Sequence changes in a minibinder against UPF0311 protein Plav_1791

The target is the bacterial UPF0311 protein Plav_1791, or possibly one domain of it. The binding site lies mainly on its beta strands and extends to adjoining loops. Every structure and binding outcome described here comes from computational prediction, with no experimental measurement.

Target sequence: MKLVPLMKIHVLVASPFDIGDTTHGKRLVANITGGAFEGNRLTGTVCSSGADWIVIDSENLGHIDVRIVLQTNDGAHIYVHYTGFLEYNDKFVTAALSGGETKIGDSYFLSQLRFETGAEKYKWLNRVLGVGEGRVYPGGIEYQVYEQAHD

Starting sequence of the 93-residue minibinder: GKMTVEEAVEALSALAELSPEDRATLERIMKAVEKEDRKPTVKEIGEIATAFKRSPYVSKDQAFELRSALSTAENFEGLMKVMSKFARLLAAQ

The two are predicted to dock like this:
């Protein structure tokens, strides 16, 4: 198995709504306000739709659950659902609160991604199993996204 | 206080040394957004970012960040804020 670069993506987020401690953990909801993506086969912007439906568990691990829509430069829409883990360590929290940034690997920040589209040019995405690694950048999150492929 | 479209296009074109074609693209889009007081379309955002990506004074990362910032513009005022900030970024390097 190998990982093939798919795209770099910036997901811009608003300050989260703090739902508080629930029976599912500490709930936060961060609305998506925009962003951009660029790869060899697709480029465009992130629509101001969707959210990250975050739960922080009793061990301070964030469970991210994100649904967004991408709009390609040629007008196609791609639905993305990604889930993952985000360690809320000091580096991550400090950068997020200060409008700063982290490097890939400063915290455990990994996701798996699935894609859906009816657009003919991009229908190959329906069969892609994606993985990504993230970092904080000013105003949001940057992901490096890869597709899983056979050797 | 606010820059006009003509002032912004002139400043950005000079700082990035845009080709006459890329300058014309930037001006056309900014004037269209101004006239209609609307958000730029994804296609327009792509054209602006591509125009600057051709400049030797704009890195790939800067063009990508410009695309990302443009996606947040909700109207002409938002567009001008993004483009003014980008002009200051280019001027400072």
């Amino acid at each position: 198995m190998k990982l093939v670069p798919l795209m770099k993506i910036h997901v811009l987020v608003a300050s989260p709504f703090d739902i508080g401690d629930t029976t599912h953990g500490k709930r936060l909801v961060a609305n998506i306000t925009g962003g951009a993506f660029e790869g060899n086969r697709l480029t465009g912007t992130v629509c101001s739709s969707g959210a990250d439906w975050i739960v922080i568990d009793s061990e301070n691990l964030g469970h991210i659950d994100v649904r967004i829509v991408l709009q390609t430069n040629d007008g196609a829409h791609i639905y993305v659902h990604y889930t993952g883990f985000l360690e809320y360590n000091d580096k991550f929290v400090t950068a997020a609160l200060s409008g700063g940034e982290t490097k890939i690997g400063d915290s455990y920040f990994l996701s798996q991604l699935r894609f859906e589209t009816g657009a003919e040019k991009y229908k190959w995405l329906n069969r892609v199993l994606g993985v990504g690694e993230g970092r904080v950048y000013p105003g949001g999150i940057e992901y490096q996204v890869y597709e899983q492929a056979h050797d | 206080g606010k820059m006009t479209v003509e002032e912004a296009v002139e400043a950005l074109s000079a700082l990035a040394e845009l080709s006459p074609e890329d300058r014309a693209t930037l001006e056309r889009i900014m004037k269209a957004v101004e006239k209609e007081d609307r958000k730029p379309t994804v296609k327009e955002i792509g054209e602006i970012a591509t125009a600057f990506k051709r400049s030797p004074y704009v890195s790939k990362d800067q063009a990508f960040e410009l695309r990302s910032a443009l996606s947040t513009a909700e109207n002409f005022e938002g567009l001008m804020k993004v483009m003014s900030k980008f002009a200051r970024l280019l001027a400072a390097q």

The binder meets the site with helices 3 and 4. Each variant is compared with the parent sequence, meaning the best design so far, and a change is carried forward only where stated.

The F64Y change in helix 4 has a strongly negative predicted effect. In the parent sequence, Phe64 rests against target Lys8, His10, Ala36, Phe37 and Glu38, but with tyrosine the binder cannot be placed reliably. Tyrosine adds only a hydroxyl, which suggests that this patch lacks room or a hydrogen-bonding partner for it.

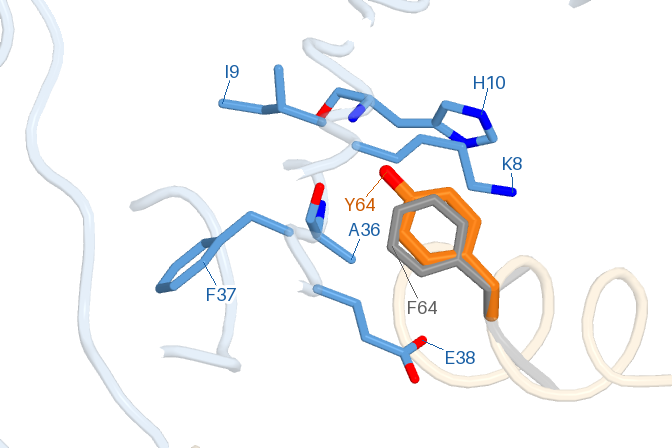
F64Y is overlaid on the parent pose near target Lys8, His10, Phe37 and Glu38, with the old side chain gray, the new one orange and target residues blue. Each close-up shows one of several predicted models, with close polar atoms joined by dashes; the description keeps to bonds found in a majority of the models.

With F64A, predicted binding is far weaker, and no dependable bound arrangement emerges. A methyl group probably cannot cover the target surface that the phenyl ring spans between Lys8 and Phe37.

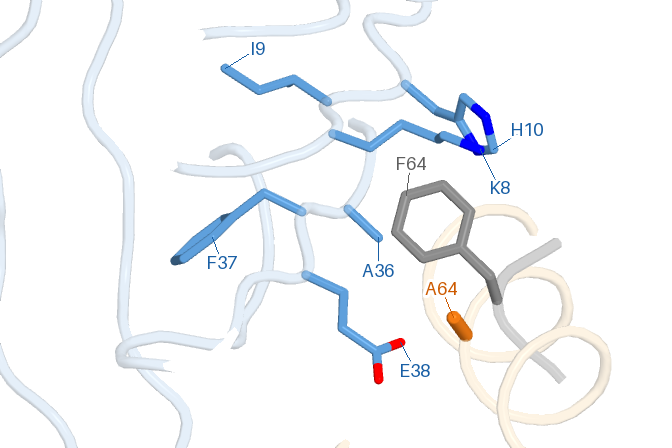
F64A is shown with target Lys8 to His10 and Ala36 to Glu38.

F64I is expected to reduce affinity greatly, and it leaves the binder's placement uncertain. Isoleucine is hydrophobic, but it is shorter than phenylalanine and branches next to the backbone. Reach and shape therefore appear to matter along with nonpolar character.

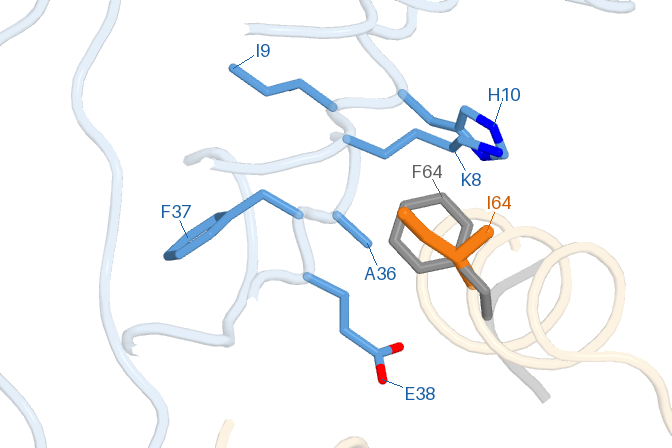
F64I appears beside target Lys8, His10, Ala36 and Phe37.

R67F, in helix 4, leaves predicted binding about the same. Arg67 lies against target Ala36 and hydrogen-bonds to Asn73, whereas phenylalanine keeps Ala36 and exchanges the hydrogen bond for contact with Thr43, Gly44 and Thr45. Binder Val42 also reaches target Gly44 and Asn73, and binder Ser68 gains a hydrogen bond to target His10. These gains may simply offset the lost polar interaction.

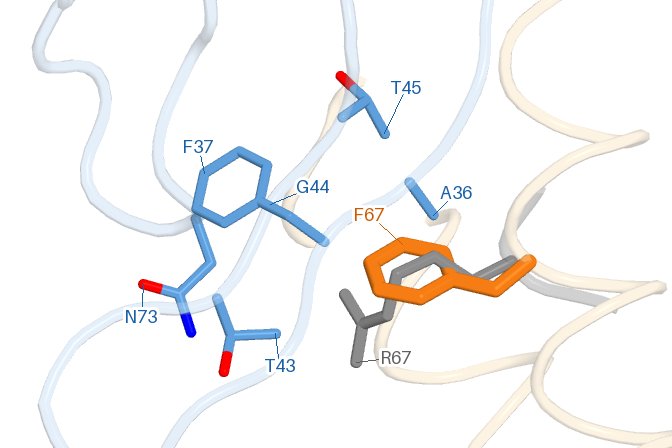
R67F is shown with target Ala36, Thr43, Gly44, Thr45 and Asn73.

The predicted effect of T72I, in helix 4, is positive, and the change enters the parent sequence. The binder's threonine only grazes target Leu12 and Thr33, and isoleucine remains in light contact with these and Gly34. Packing against target Gly35 shifts from binder Ser68 to Ser71. A more hydrophobic side chain plausibly suits the neighborhood of Leu12, although such faint contacts do not establish the cause.

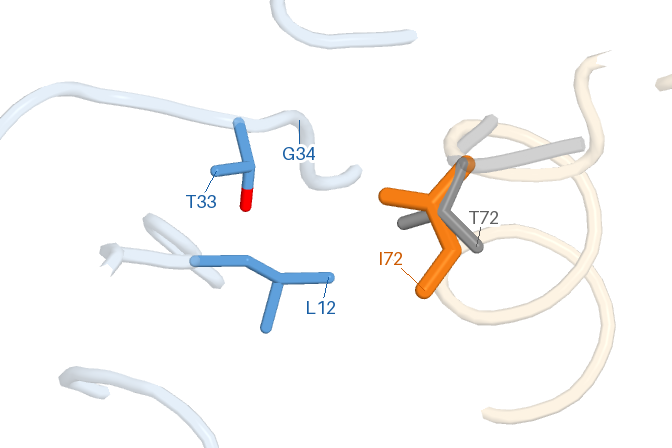
T72I appears with target Leu12, Thr33 and Gly34.

V42Q, in helix 3, makes predicted binding much weaker. Val42 sits against target Thr45 and Gln71, while the glutamine variant yields no trustworthy complex. Its flexible, polar amide may be costly to remove from water at a position that otherwise offers nonpolar packing.

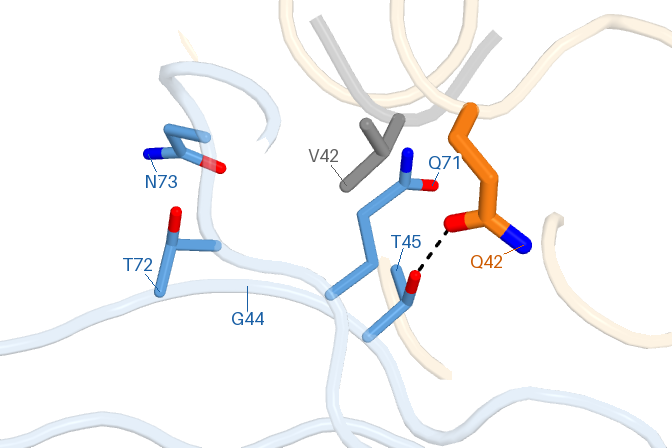
V42Q is shown with target Gly44, Thr45, Gln71 and Thr72.

F64M is expected to leave affinity essentially unchanged. In the current parent sequence, Phe64 contacts target Lys8, Ile9, His10, Ala36, Phe37 and Glu38, and methionine retains all but Glu38. Binder Ser68 also settles against target His10, and binder Ile72 against target Leu12. A long, unbranched, nonpolar side chain can apparently stand in for the ring, so aromaticity seems dispensable.

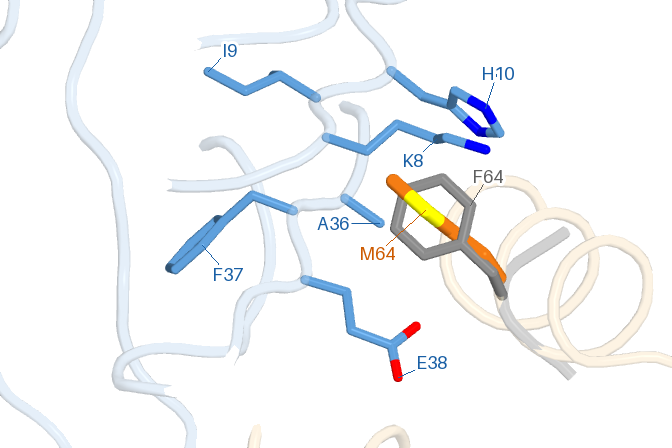
F64M appears among target Lys8 to His10 and Ala36 to Glu38.

For F64R, the predicted effect is strongly negative. The packing of Phe64 gives way to a complex too uncertain to interpret. Arginine has ample length, but it would probably bury a positive charge near target Lys8, a cost that nearby Glu38 does not appear to repay.

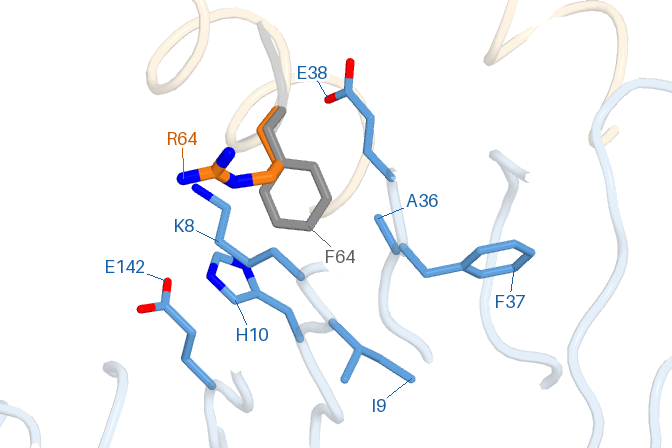
F64R is overlaid on the parent pose near target Lys8, His10, Phe37, Glu38 and Glu142.

K53R, in helix 3, has a neutral predicted effect. Both lysine and arginine form a salt bridge with target Glu38, which suggests that either positively charged group serves here.

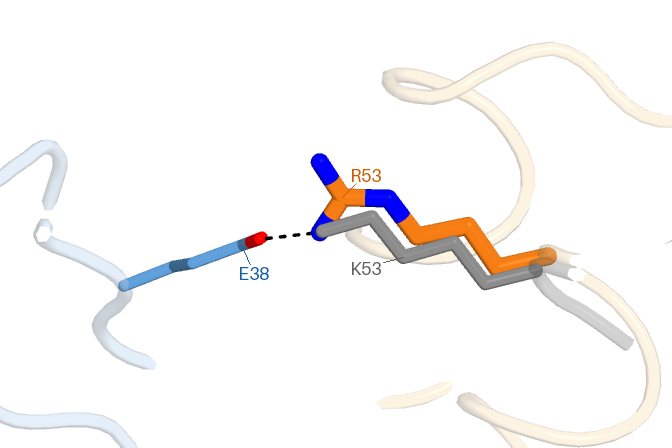
K53R is shown with target Glu38.

Predicted binding is far weaker with F64S, and the binder has no well-defined position on the target. Serine is both small and polar, so it likely supplies neither the reach nor the hydrophobic surface of Phe64.

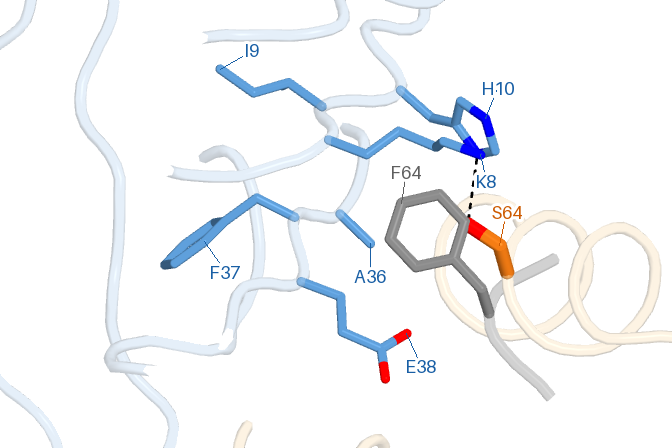
F64S appears beside target Lys8, His10, Ala36 and Phe37.

E65D, in helix 4, is expected to enhance affinity and is carried forward alongside T72I. Glutamate and aspartate both lie against Tyr137 in a target loop, and the variant adds contact between binder Ser68 and target His10. Aspartate keeps the charge on a shorter, less flexible side chain, which may let this part of the helix fit more closely.

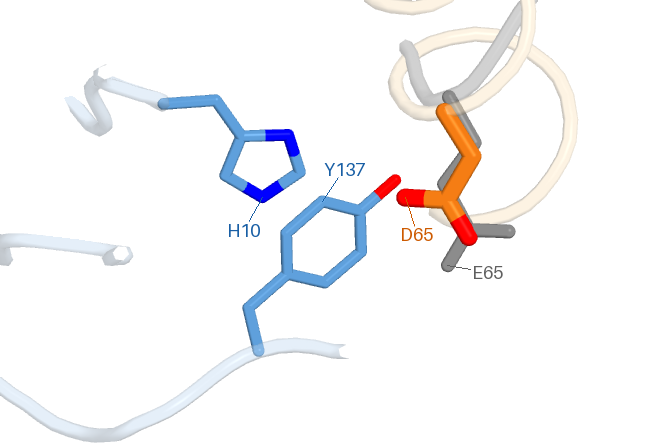
E65D is shown with target His10 and Tyr137.

K43R, in helix 3, makes no appreciable difference to predicted binding. Either side chain only brushes target Asn73, consistent with a peripheral position where exchanging positive residues matters little.

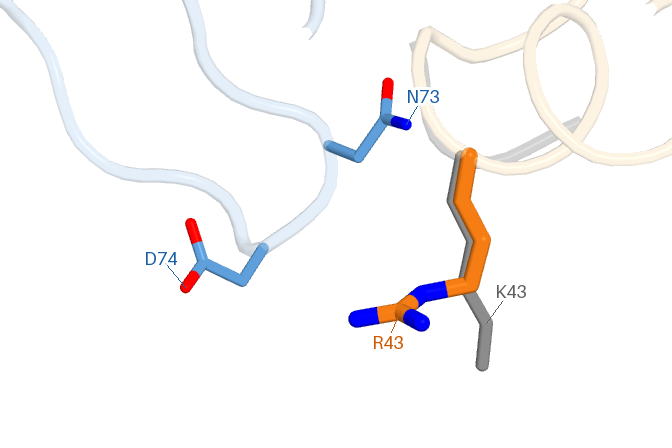
K43R appears near target Asn73 and Asp74.

With V42Y, predicted binding stays roughly level. Val42 in the parent sequence contacts target Gly44, Thr45 and Gln71, while tyrosine contacts Thr45, Cys47 and Gln71 and hydrogen-bonds to the backbone of Ser48. Binder Arg67 gains contact with target Gly44 and a hydrogen bond to Thr45, and binder Ile72 meets target Leu12. However, binder Ile45 and Ser71 lose their packing against target Thr45, as does binder Ser68 against target His10. The large ring seems to redistribute contacts without a net benefit.

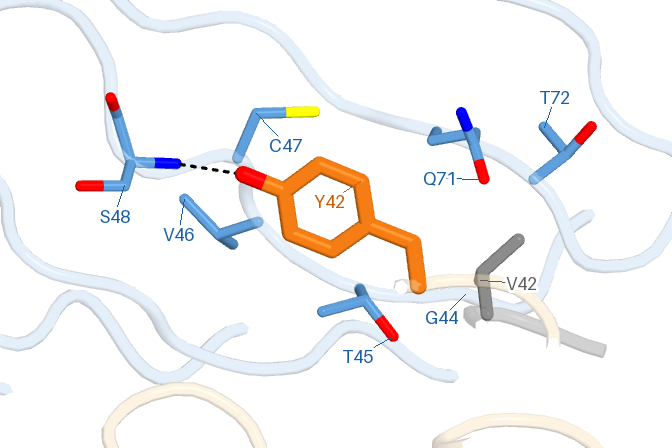
V42Y is shown with target Gly44, Thr45, Cys47, Ser48 and Gln71.

D61L, in helix 4, is expected to reduce affinity sharply. Asp61 forms a salt bridge with target Lys8 that leucine cannot make, and the variant gives no reliable binding geometry. Because Lys8 also contacts binder Phe64, this charge pair may help hold the neighboring packing in place.

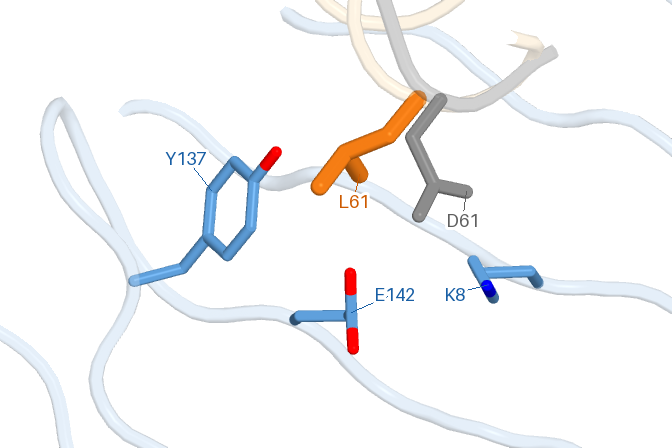
D61L appears with target Lys8, Tyr137 and Glu142.

Predicted binding is stronger with A49V, in helix 3, and the change joins the parent sequence. Neither alanine nor valine makes sustained contact with the target, so direct contacts do not explain the result. Elsewhere, binder Asp65 gains a hydrogen bond to target Tyr137, and binder Ile72 packs against target Leu12. Binder Arg67 trades its hydrogen bond to target Asn73 for a salt bridge with Glu38. The bulkier valine may act indirectly, by adjusting how the binder's helices sit together.

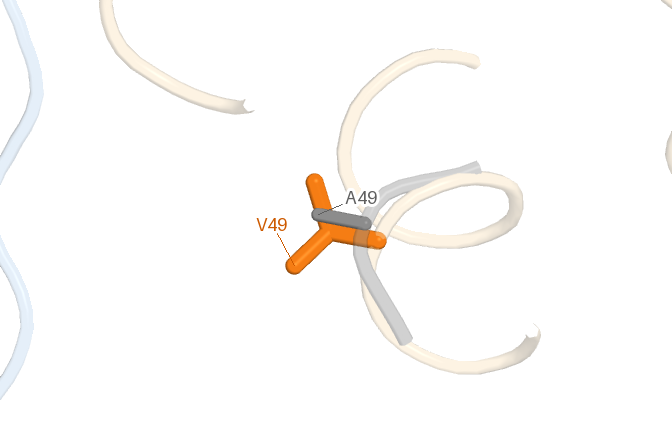
A49V is shown with no target residue close enough to be drawn.

The predicted effect of K43Q is negligible. Glutamine, like lysine, makes only marginal contact with target Asn73, so a positive charge appears unnecessary here.

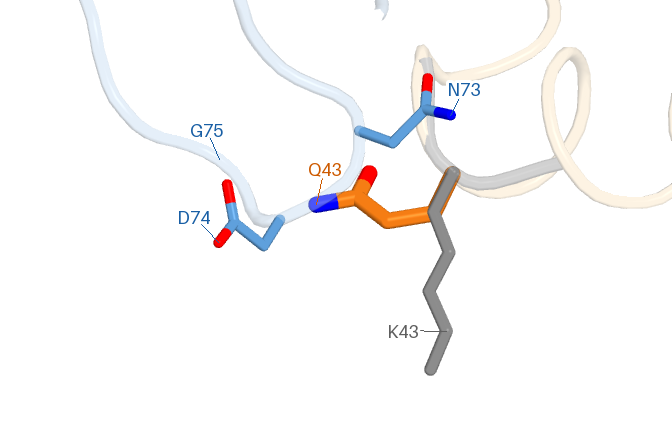
K43Q appears near target Asn73, Asp74 and Gly75.

The best design overall combines A49V, E65D and T72I. Its predicted binding is far stronger than that of the starting design, and its interface is modelled with confidence.

Final sequence: GKMTVEEAVEALSALAELSPEDRATLERIMKAVEKEDRKPTVKEIGEIVTAFKRSPYVSKDQAFDLRSALSIAENFEGLMKVMSKFARLLAAQ

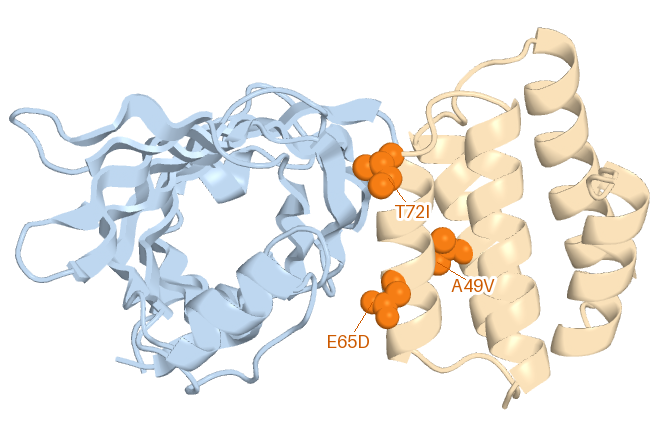
The whole final complex shows the target in pale blue and the binder in pale orange, with side chains that differ from the start as orange spheres.

The predictions favor a binder that places a long nonpolar side chain, phenylalanine or methionine, at position 64, over target Lys8 to His10 and Ala36 to Glu38. Complementary charges flank this patch, with binder Asp61 pairing with target Lys8, and lysine or arginine at position 53 with target Glu38. Binder Arg67 also reaches Glu38 in the final design, although phenylalanine is tolerated there in the starting sequence. Around target Thr45, binder Val42, Ile45 and Ser71 provide further packing, and Ser71 hydrogen-bonds to the backbone of target Gly35.

The predictions also favor aspartate at binder position 65 against target Tyr137, isoleucine at 72 beside target Leu12 and Thr33, and valine at 49 away from direct contact. In that setting, binder Ser68 hydrogen-bonds to target His10. Binder position 43 accepts lysine, arginine or glutamine, and position 42 tolerates tyrosine without gain. The choices to avoid are small, beta-branched, hydroxyl-bearing or positively charged residues at position 64, glutamine at 42, and leucine in place of the acidic side chain at 61.